Student: At the heart of this site on histidinol-phosphate aminotransferase is a phenylalanine, with an 87-residue minibinder modelled against it.

The target's sequence is: MSEKLWRKNLINIEPYVAGEQPKNENIIKLNANENPYPPAAGVQDVLRRKDIFDLKKYPSADAVPLKAALAERYGLAPENVFCGNGSDDVLATAFRAFFNSDKPVFYPDITYSFYPVWCELLKIPYETKPVDCDFLINVKDFYPENGGVVIPNPNAPTAIGVGKDFIIDLLEHNRDVIVIIDEAYVDFGRYSCVELIREYDNLIVTQTFSKSRSLAGMRIGMAFAQPELISYMQAVKDSYNSYPLDQLAIETAIASLNDEKYFRDTVEKIKATRDRSAKAFRDMGFKVTDSETNFLFVSHPTIPAEEIFAYTREKGIFIRYFKKPVIDKWLRITIGTDEQMDKLIDAVKECIENR

The starting binder's sequence is: GMSPWEEFENYDDEERYILLGILLEFVRNGEPLSAEYRDVLRRFLESRRRGRNDFFEDPEVLADFEAFFGVDPAEELARLDAQDAAD

Co-folded model of the target and the binder:
Amino acid sequence: MSEKLWRKNLINIEPYVAGEQPKNENIIKLNANENPYPPAAGVQDVLRRKDIFDLKKYPSADAVPLKAALAERYGLAPENVFCGNGSDDVLATAFRAFFNSDKPVFYPDITYSFYPVWCELLKIPYETKPVDCDFLINVKDFYPENGGVVIPNPNAPTAIGVGKDFIIDLLEHNRDVIVIIDEAYVDFGRYSCVELIREYDNLIVTQTFSKSRSLAGMRIGMAFAQPELISYMQAVKDSYNSYPLDQLAIETAIASLNDEKYFRDTVEKIKATRDRSAKAFRDMGFKVTDSETNFLFVSHPTIPAEEIFAYTREKGIFIRYFKKPVIDKWLRITIGTDEQMDKLIDAVKECIENR
Amino acid sequence: GMSPWEEFENYDDEERYILLGILLEFVRNGEPLSAEYRDVLRRFLESRRRGRNDFFEDPEVLADFEAFFGVDPAEELARLDAQDAAD
């Protein structure tokens, strides 16, 4: 389901005041890593009450109730938590606070597209570190003197996660700089680094409600770190004049956190569909990375990725293709429902057979 | 290698939403943008000033973006013109 799910559960007000909304879209969107399942039922209850909140409440300046809820969930104190208006706001705040040396920030060369954007906008020197031919990150590339480290775990678009020993090794070799572990997809993987913040005063872990909790449209992100780091991030956000997390976002985030069973059930459904779909792509001859995310990264040995992309798009099925030379033989495919994945797999089989 | 515009062309709707939002905030806050990032934002704003959606595949994403940021293309273009003149 798209990032606009919560808007679709409201009365269809602005675009379709007089019109009937189509019952079935022929379009299947598997290109933006959106969660196919709606937010938890408690989120729906908050959305139905939003007009009352708009009349009676003043916004919380620093999201105190959300920090408390997140701290409780992770066995932390609220002083360990920073909340921002999406993971991009959280990352930007950390970059502004901690990446002010004349030494380059290190991050992997095939990774999240916005690390270089923030570096360029904020005039932060940076140096990418190569992944190998299997898209694996070599921790030793991060040992040289630097101005900070950013590593997504699991990594995008490759879907690959690194083990806890990798993260500990990275932290031990980078004690004089801040290490950011970007955990946007962590809930679909094996473990989280959040527990390591007690031992490492150079660690910031960032997370989001956008993927595992189906709240992409609410722009809710957070960071976990020791209190001193969080206090610097809060000071930067306060002086930077970014817009605050609004009360609706705070309330929907808390409502989502209150339904642990729904969260776990939908994550497990996505992981099951992922594993079944990975097997289907391998059976069709694709190379498929070992995913710890809600998407697959796949390449066919003889059929160009761009041709598969064009063929599936013609059928109303949208997957992600990259025009970047290192990965232009690969496709990133969001995990939808079983039905959506079956339709994609059938279209890909047809594309292969028609060659 | 790739310019900001070339990277933008490879983006999906979510990435375009995020980048355009960042660029709008930089301009509104008076933070400097490189000529290349100003070009990305200018192309979007010119498209919208003409009533066109050249930038988002899903028109609901565009509608959500404009509602969230309160986009007035003429006003935002005037801010970009001021930065261009300062270069």
């Amino acid at each position: 389901m798209s990032e606009k799910l919560w808007r679709k559960n409201l009365i269809n007000i602005e675009p379709y005041v007089a019109g009937e909304q189509p019952k079935n879209e022929n379009i299947i969107k598997l290109n933006a890593n959106e969660n196919p399942y709606p937010p938890a039922a408690g989120v729906q209850d908050v959305l139905r009450r939003k007009d009352i909140f708009d009349l009676k409440k003043y916004p919380s300046a620093d999201a105190v109730p959300l920090k408390a809820a997140l701290a409780e969930r992770y066995g932390l104190a609220p002083e360990n938590v920073f909340c921002g208006n999406g993971s991009d706001d959280v990352l930007a705040t950390a970059f502004r606070a901690f990446f002010n040396s004349d030494k380059p920030v290190f991050y992997p060369d095939i990774t999240y597209s916005f690390y270089p954007v923030w570096c360029e906008l904020l005039k932060i020197p940076y140096e990418t570190k190569p992944v190998d031919c299997d898209f694996l990150i070599n921790v030793k590339d991060f040992y040289p003197e630097n101005g900070g480290v950013v590593i997504p775990n699991p990594n995008a678009p490759t879907a690959i996660g690194v083990g806890k020993d990798f993260i500990i090794d990275l932290l031990e070799h980078n004690r004089d700089v801040i290490v950011i572990i970007d955990e946007a997809y962590v809930d679909f993987g094996r473990y989280s680094c959040v527990e390591l913040i007690r031992e490492y005063d150079n660690l910031i872990v960032t997370q989001t409600f956008s993927k595992s909790r189906s709240l992409a449209g609410m722009r809710i992100g957070m960071a976990f770190a020791q209190p001193e780091l969080i206090s610097y991030m809060q000071a930067v956000k306060d002086s930077y004049n970014s817009y605050p997390l609004d009360q609706l976002a705070i309330e929907t985030a808390i409502a989502s956190l209150n339904d642990e069973k729904y969260f776990r059930d939908t994550v497990e459904k996505i992981k099951a569909t992922r594993d079944r779909s990975a097997k289907a792509f391998r059976d069709m001859g694709f190379k498929v990375t070992d995913s710890e995310t809600n998407f697959l990264f796949v390449s066919h040995p003889t059929i160009p990725a761009e041709e598969i992309f064009a063929y599936t798009r013609e059928k109303g099925i949208f997957i992600r293709y990259f025009k970047k030379p290192v990965i232009d033989k690969w496709l990133r495919i969001t995990i939808g429902t079983d039905e959506q994945m079956d339709k994609l797999i059938d279209a890909v089989k047809e594309c292969i057979e028609n060659r | 290698g790739m310019s900001p515009w070339e990277e933008f062309e490879n983006y999906d709707d979510e990435e375009r939403y995020i980048l355009l939002g960042i660029l709008l905030e930089f301009v509104r806050n008076g933070e400097p943008l490189s000529a290349e990032y100003r070009d990305v934002l200018r192309r979007f704003l010119e498209s919208r000033r003409r009533g066109r959606n050249d930038f988002f595949e899903d028109p609901e994403v565009l509608a959500d973006f404009e509602a969230f940021f309160g986009v007035d293309p003429a006003e935002e273009l005037a801010r970009l013109d001021a930065q261009d003149a300062a270069d």

How do they meet?

Tutor: All the structures here are computed rather than measured, and so are the outcomes, which come from comparing predicted interfaces. That target residue is Phe114, surrounded by the binder's Tyr11, Glu15, Ile18, Leu19 and Ile22. Further along the binder's second helix, Phe26 rests on the target's Trp118 and Leu121. The binder's Asp12 and Glu15 form salt bridges with target Arg320.

Student: Suppose E25W is introduced into the starting binder, our first baseline. What happens to binding?

Tutor: It is predicted to weaken greatly. Binder Glu25, in the second helix, has no lasting contact with the target, yet with tryptophan there the binder cannot be placed reliably. A bulky ring may be hard to accommodate, but the contacts don't explain the loss.

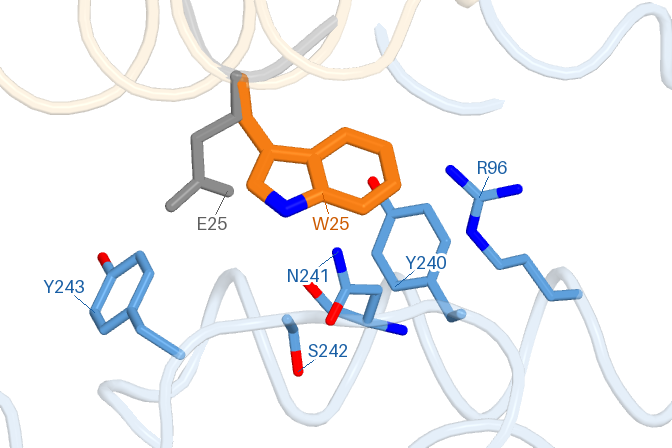
E25W is overlaid on the baseline pose, with the old side chain gray, the new one orange and target residues, including Tyr240 and Tyr243, blue. Here and below, any dashes link polar atoms that lie close in one sampled model; the text counts only contacts that most of the models share.

Student: Where does F26Y belong: stronger binder, weaker binder or no change?

Tutor: A much weaker binder, by prediction. Binder Phe26 lies against the target's Trp118 and Leu121, and tyrosine leaves no dependable docking arrangement. The only addition is a hydroxyl, which suggests that this greasy patch has little room for it or cannot satisfy its hydrogen bonding.

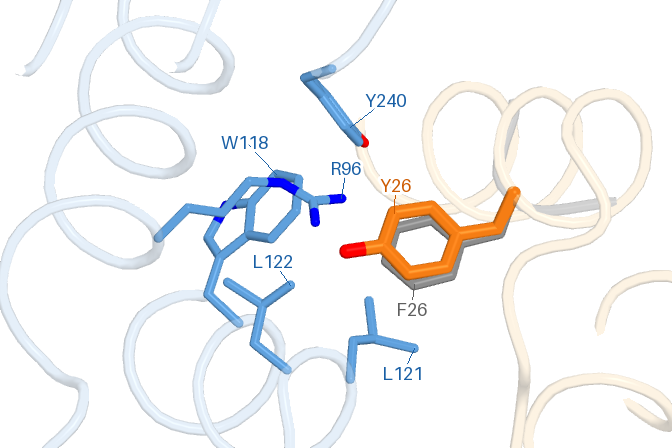
F26Y is overlaid on the baseline pose near target Trp118, Leu121 and Leu122.

Student: Could L19P weaken the interaction?

Tutor: Yes, it is expected to weaken it severely. Binder Leu19 presses on target Phe114, and with proline the complex becomes uncertain. Proline lacks both leucine's reach and the backbone hydrogen a helix needs, so it probably removes a contact while distorting the second helix.

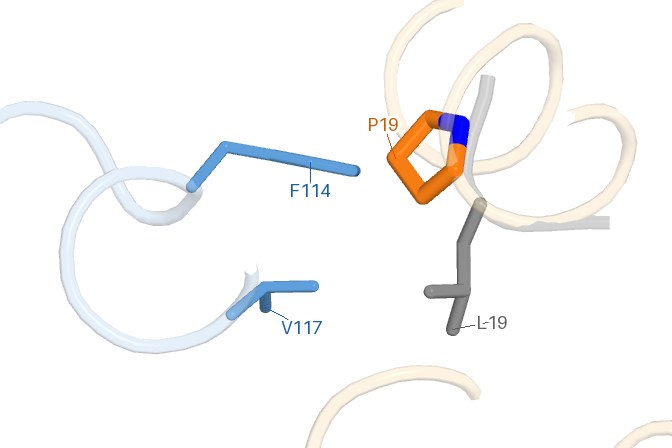
L19P is overlaid on the baseline pose beside target Phe114 and Val117.

Student: Consider F26H. Does it raise, lower or preserve binding?

Tutor: It lowers predicted binding sharply. The binder's contact with target Trp118 and Leu121 gives way to an unresolved fit. Histidine is smaller than phenylalanine and tyrosine is larger, but both are more polar, so polarity is the likelier common problem.

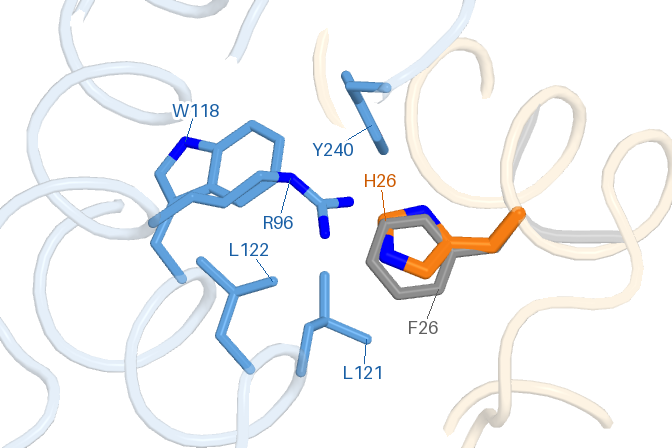
F26H is overlaid on the baseline pose near target Trp118, Leu121 and Leu122.

Student: How does the V27L design stack up against the baseline?

Tutor: Ahead of it in predicted binding, so it becomes the baseline. Neither valine nor leucine at this second-helix position holds a contact with the target, but the binder shifts. Its Leu23 now meets target Leu121, its Phe26 trades target Trp118 for Leu122, and its Glu15 loses a hydrogen bond to target Ser113. The benefit seems indirect, perhaps through internal packing or leucine's greater preference for helices.

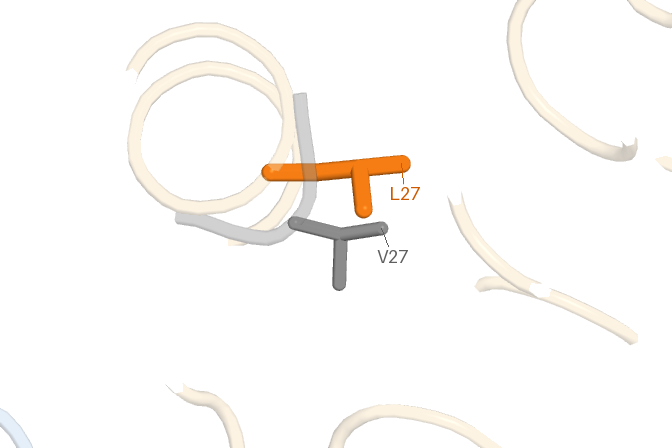
V27L is shown with no target residue near enough to draw.

Student: Suppose F8I is added. What happens to binding?

Tutor: It is expected to fall steeply. Binder Phe8, in the first helix, has no consistent partner on the target, yet the isoleucine design finds no reliable placement. The contacts offer no explanation, though the ring may support the binder's own fold.

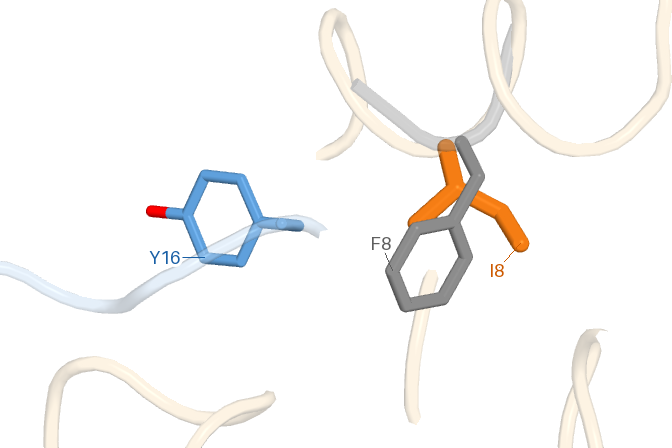
F8I is overlaid on the baseline pose near target Tyr16.

Student: Is E25L/E31S a stronger binder, a weaker one or no different?

Tutor: Far weaker, as modelled, with no trustworthy complex. In the baseline, binder Glu25 just grazes target Ser242 and Tyr243, while Glu31, in a binder loop, forms a salt bridge with target Arg96 and leans on Tyr240 of the target. Serine cannot keep that charge pairing, which may matter. But replacing Glu25 alone is also harmful in E25W, so neither replacement can be singled out.

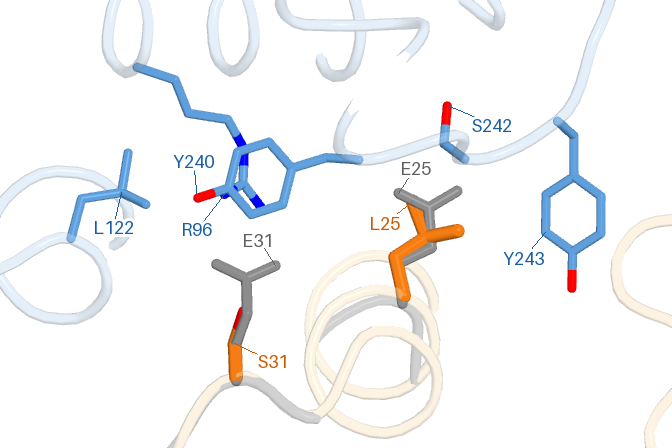
E25L/E31S is overlaid on the baseline pose near target Arg96, Tyr240, Ser242 and Tyr243.

Student: Could F55A weaken the interaction?

Tutor: Yes, the prediction is a large loss. Phe55 sits in a binder loop without a persistent target contact, and with alanine the docking is uncertain. Removing the ring might leave a cavity within the binder, but the interface contacts don't settle the cause.

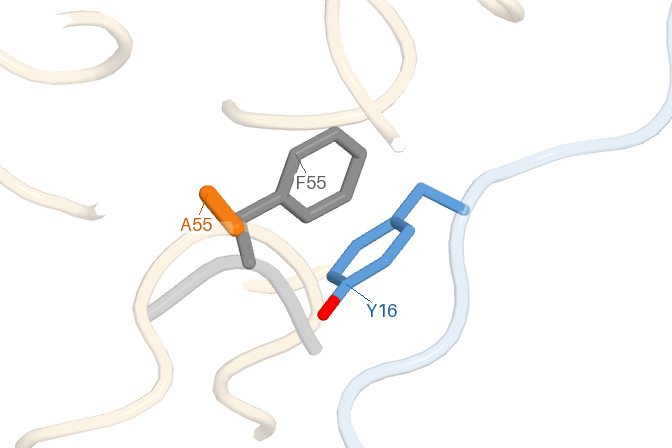
F55A is overlaid on the baseline pose near target Tyr16.

Student: Consider R28F. Does it raise, lower or preserve binding?

Tutor: It lowers computed binding a great deal. Arg28, in the binder's second helix, hydrogen-bonds to target Tyr243, and the phenylalanine design has no convincing fit. Its side chain cannot donate that bond, and losing either the bond or the charge may be responsible.

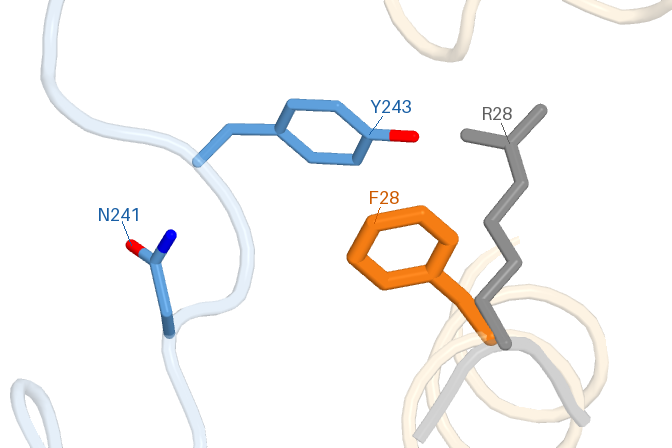
R28F is overlaid on the baseline pose beside target Asn241 and Tyr243.

Student: How does F8M/N29F compare with the baseline?

Tutor: Far behind it in predicted binding. Binder Phe8 has no regular target contact, and Asn29, late in the second helix, only brushes the target's Tyr240 and Asn241. With both replaced, the binder's position is unresolved. Given F8I, losing the ring at position 8 is a plausible cause, but a bulky group at 29 could also contribute.

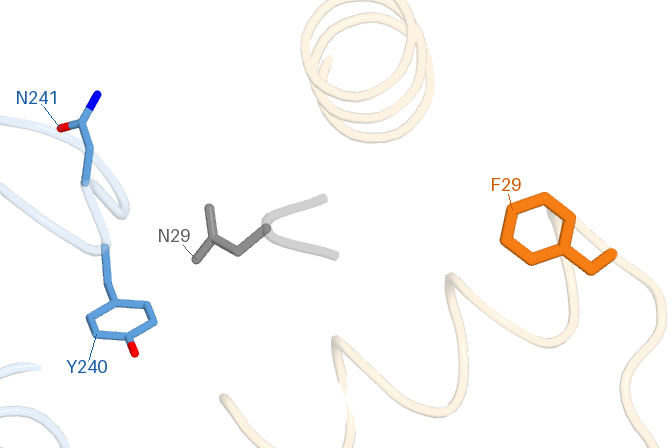
N29F is overlaid on the baseline pose beside target Tyr240 and Asn241.

Student: Suppose E7R goes into the binder. What happens to binding?

Tutor: It is predicted to improve, and E7R joins V27L in the baseline. Glu7, in the binder's first helix, pairs with target Lys324. Arginine instead lies against target Pro116 and forms a salt bridge with target Glu120. Its long, positively tipped side chain seems suited to a nonpolar surface with an acid nearby. The binder also moves, restoring its Glu15 hydrogen bond to target Ser113 and its Phe26 contact with target Trp118.

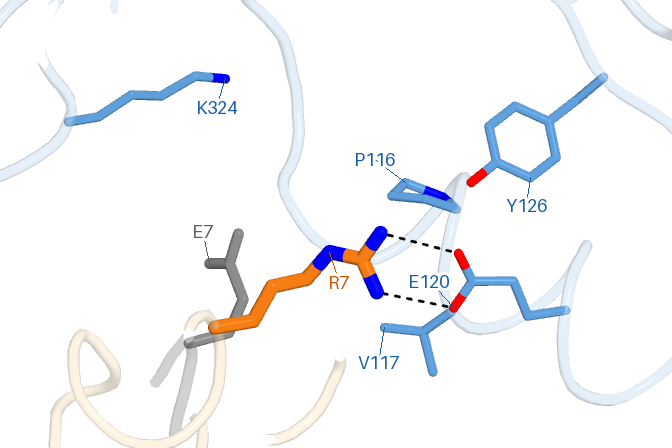
E7R is shown with target Pro116, Glu120 and Lys324.

Student: Which bin takes Y11E: stronger, weaker or unchanged?

Tutor: Weaker by a wide margin, in the prediction. Tyr11, in a binder loop, rests on target Phe114, and glutamate leaves no credible bound arrangement. It probably sacrifices aromatic packing while putting a charge against a nonpolar ring.

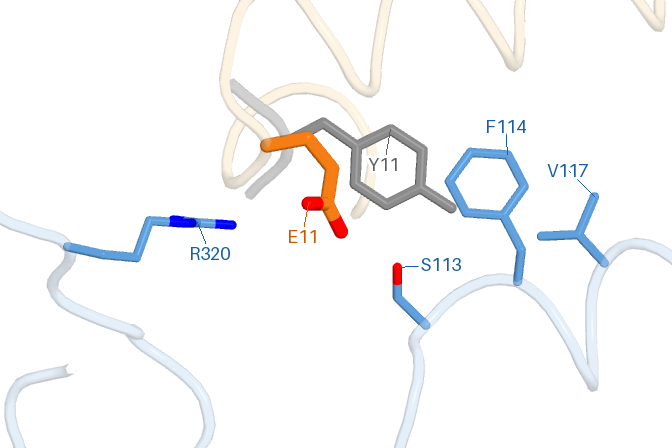
Y11E is overlaid on the baseline pose near target Ser113, Phe114 and Arg320.

Student: Could Y11F/F68R weaken the interaction?

Tutor: Unlikely; it is predicted to strengthen it, and both replacements enter the baseline. The pose shifts, and binder Phe11 keeps the contact with target Phe114 while adding one with target Ser113. In the binder's fourth helix, Phe68 touches target Ser2 in the previous baseline, whereas Arg68 sits near target Arg219, a normally unfavorable meeting of like charges. Keeping the ring at 11 without its hydroxyl may help, but no design separates the two effects.

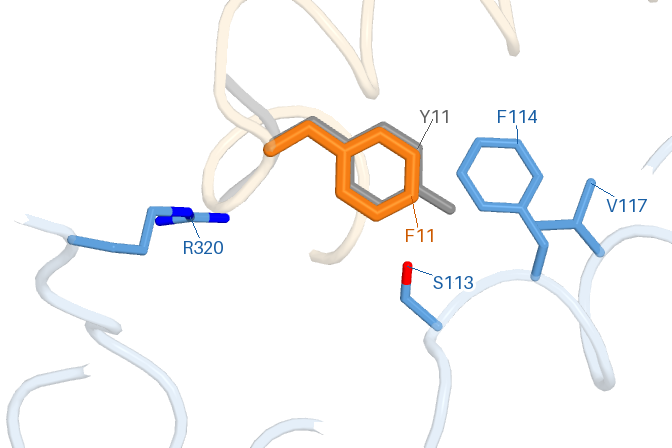
Y11F is shown with target Ser113, Phe114, Val117 and Arg320.

Student: Which design is best overall?

Tutor: E7R/Y11F/V27L/F68R, which has a confidently modelled interface and far better predicted binding than the start.

Its sequence is: GMSPWERFENFDDEERYILLGILLEFLRNGEPLSAEYRDVLRRFLESRRRGRNDFFEDPEVLADFEARFGVDPAEELARLDAQDAAD

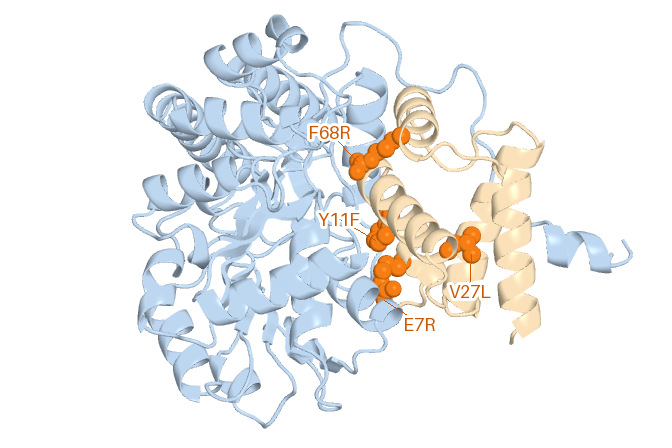
The final complex shows the target in pale blue and the binder in pale orange, with the side chains of E7R/Y11F/V27L/F68R as orange spheres.

Student: What does this target want from a binder?

Tutor: The predictions favor a nonpolar center. That means an aromatic ring at binder position 11 and aliphatic side chains at 18, 19 and 22 around target Phe114, with phenylalanine at 26 against target Trp118 and Leu121.

Around that center they favor complementary charges: binder Arg7 with target Glu120, binder Asp12 and Glu15 with target Arg320, and binder Glu31 and Glu57 with target Arg96 and Arg313, respectively. Of these, only Arg7 is tested on its own. The binder's Asn10 and Tyr37 add hydrogen bonds. Its Leu27 appears to help indirectly, while its Arg68 has no demonstrated merit alone.

The predictions argue against polar rings at binder position 26, an acid at 11, proline at 19, and large aromatics in place of Glu25 or Arg28. They also favor keeping the binder's Phe8 and Phe55, even though neither has a lasting contact with the target.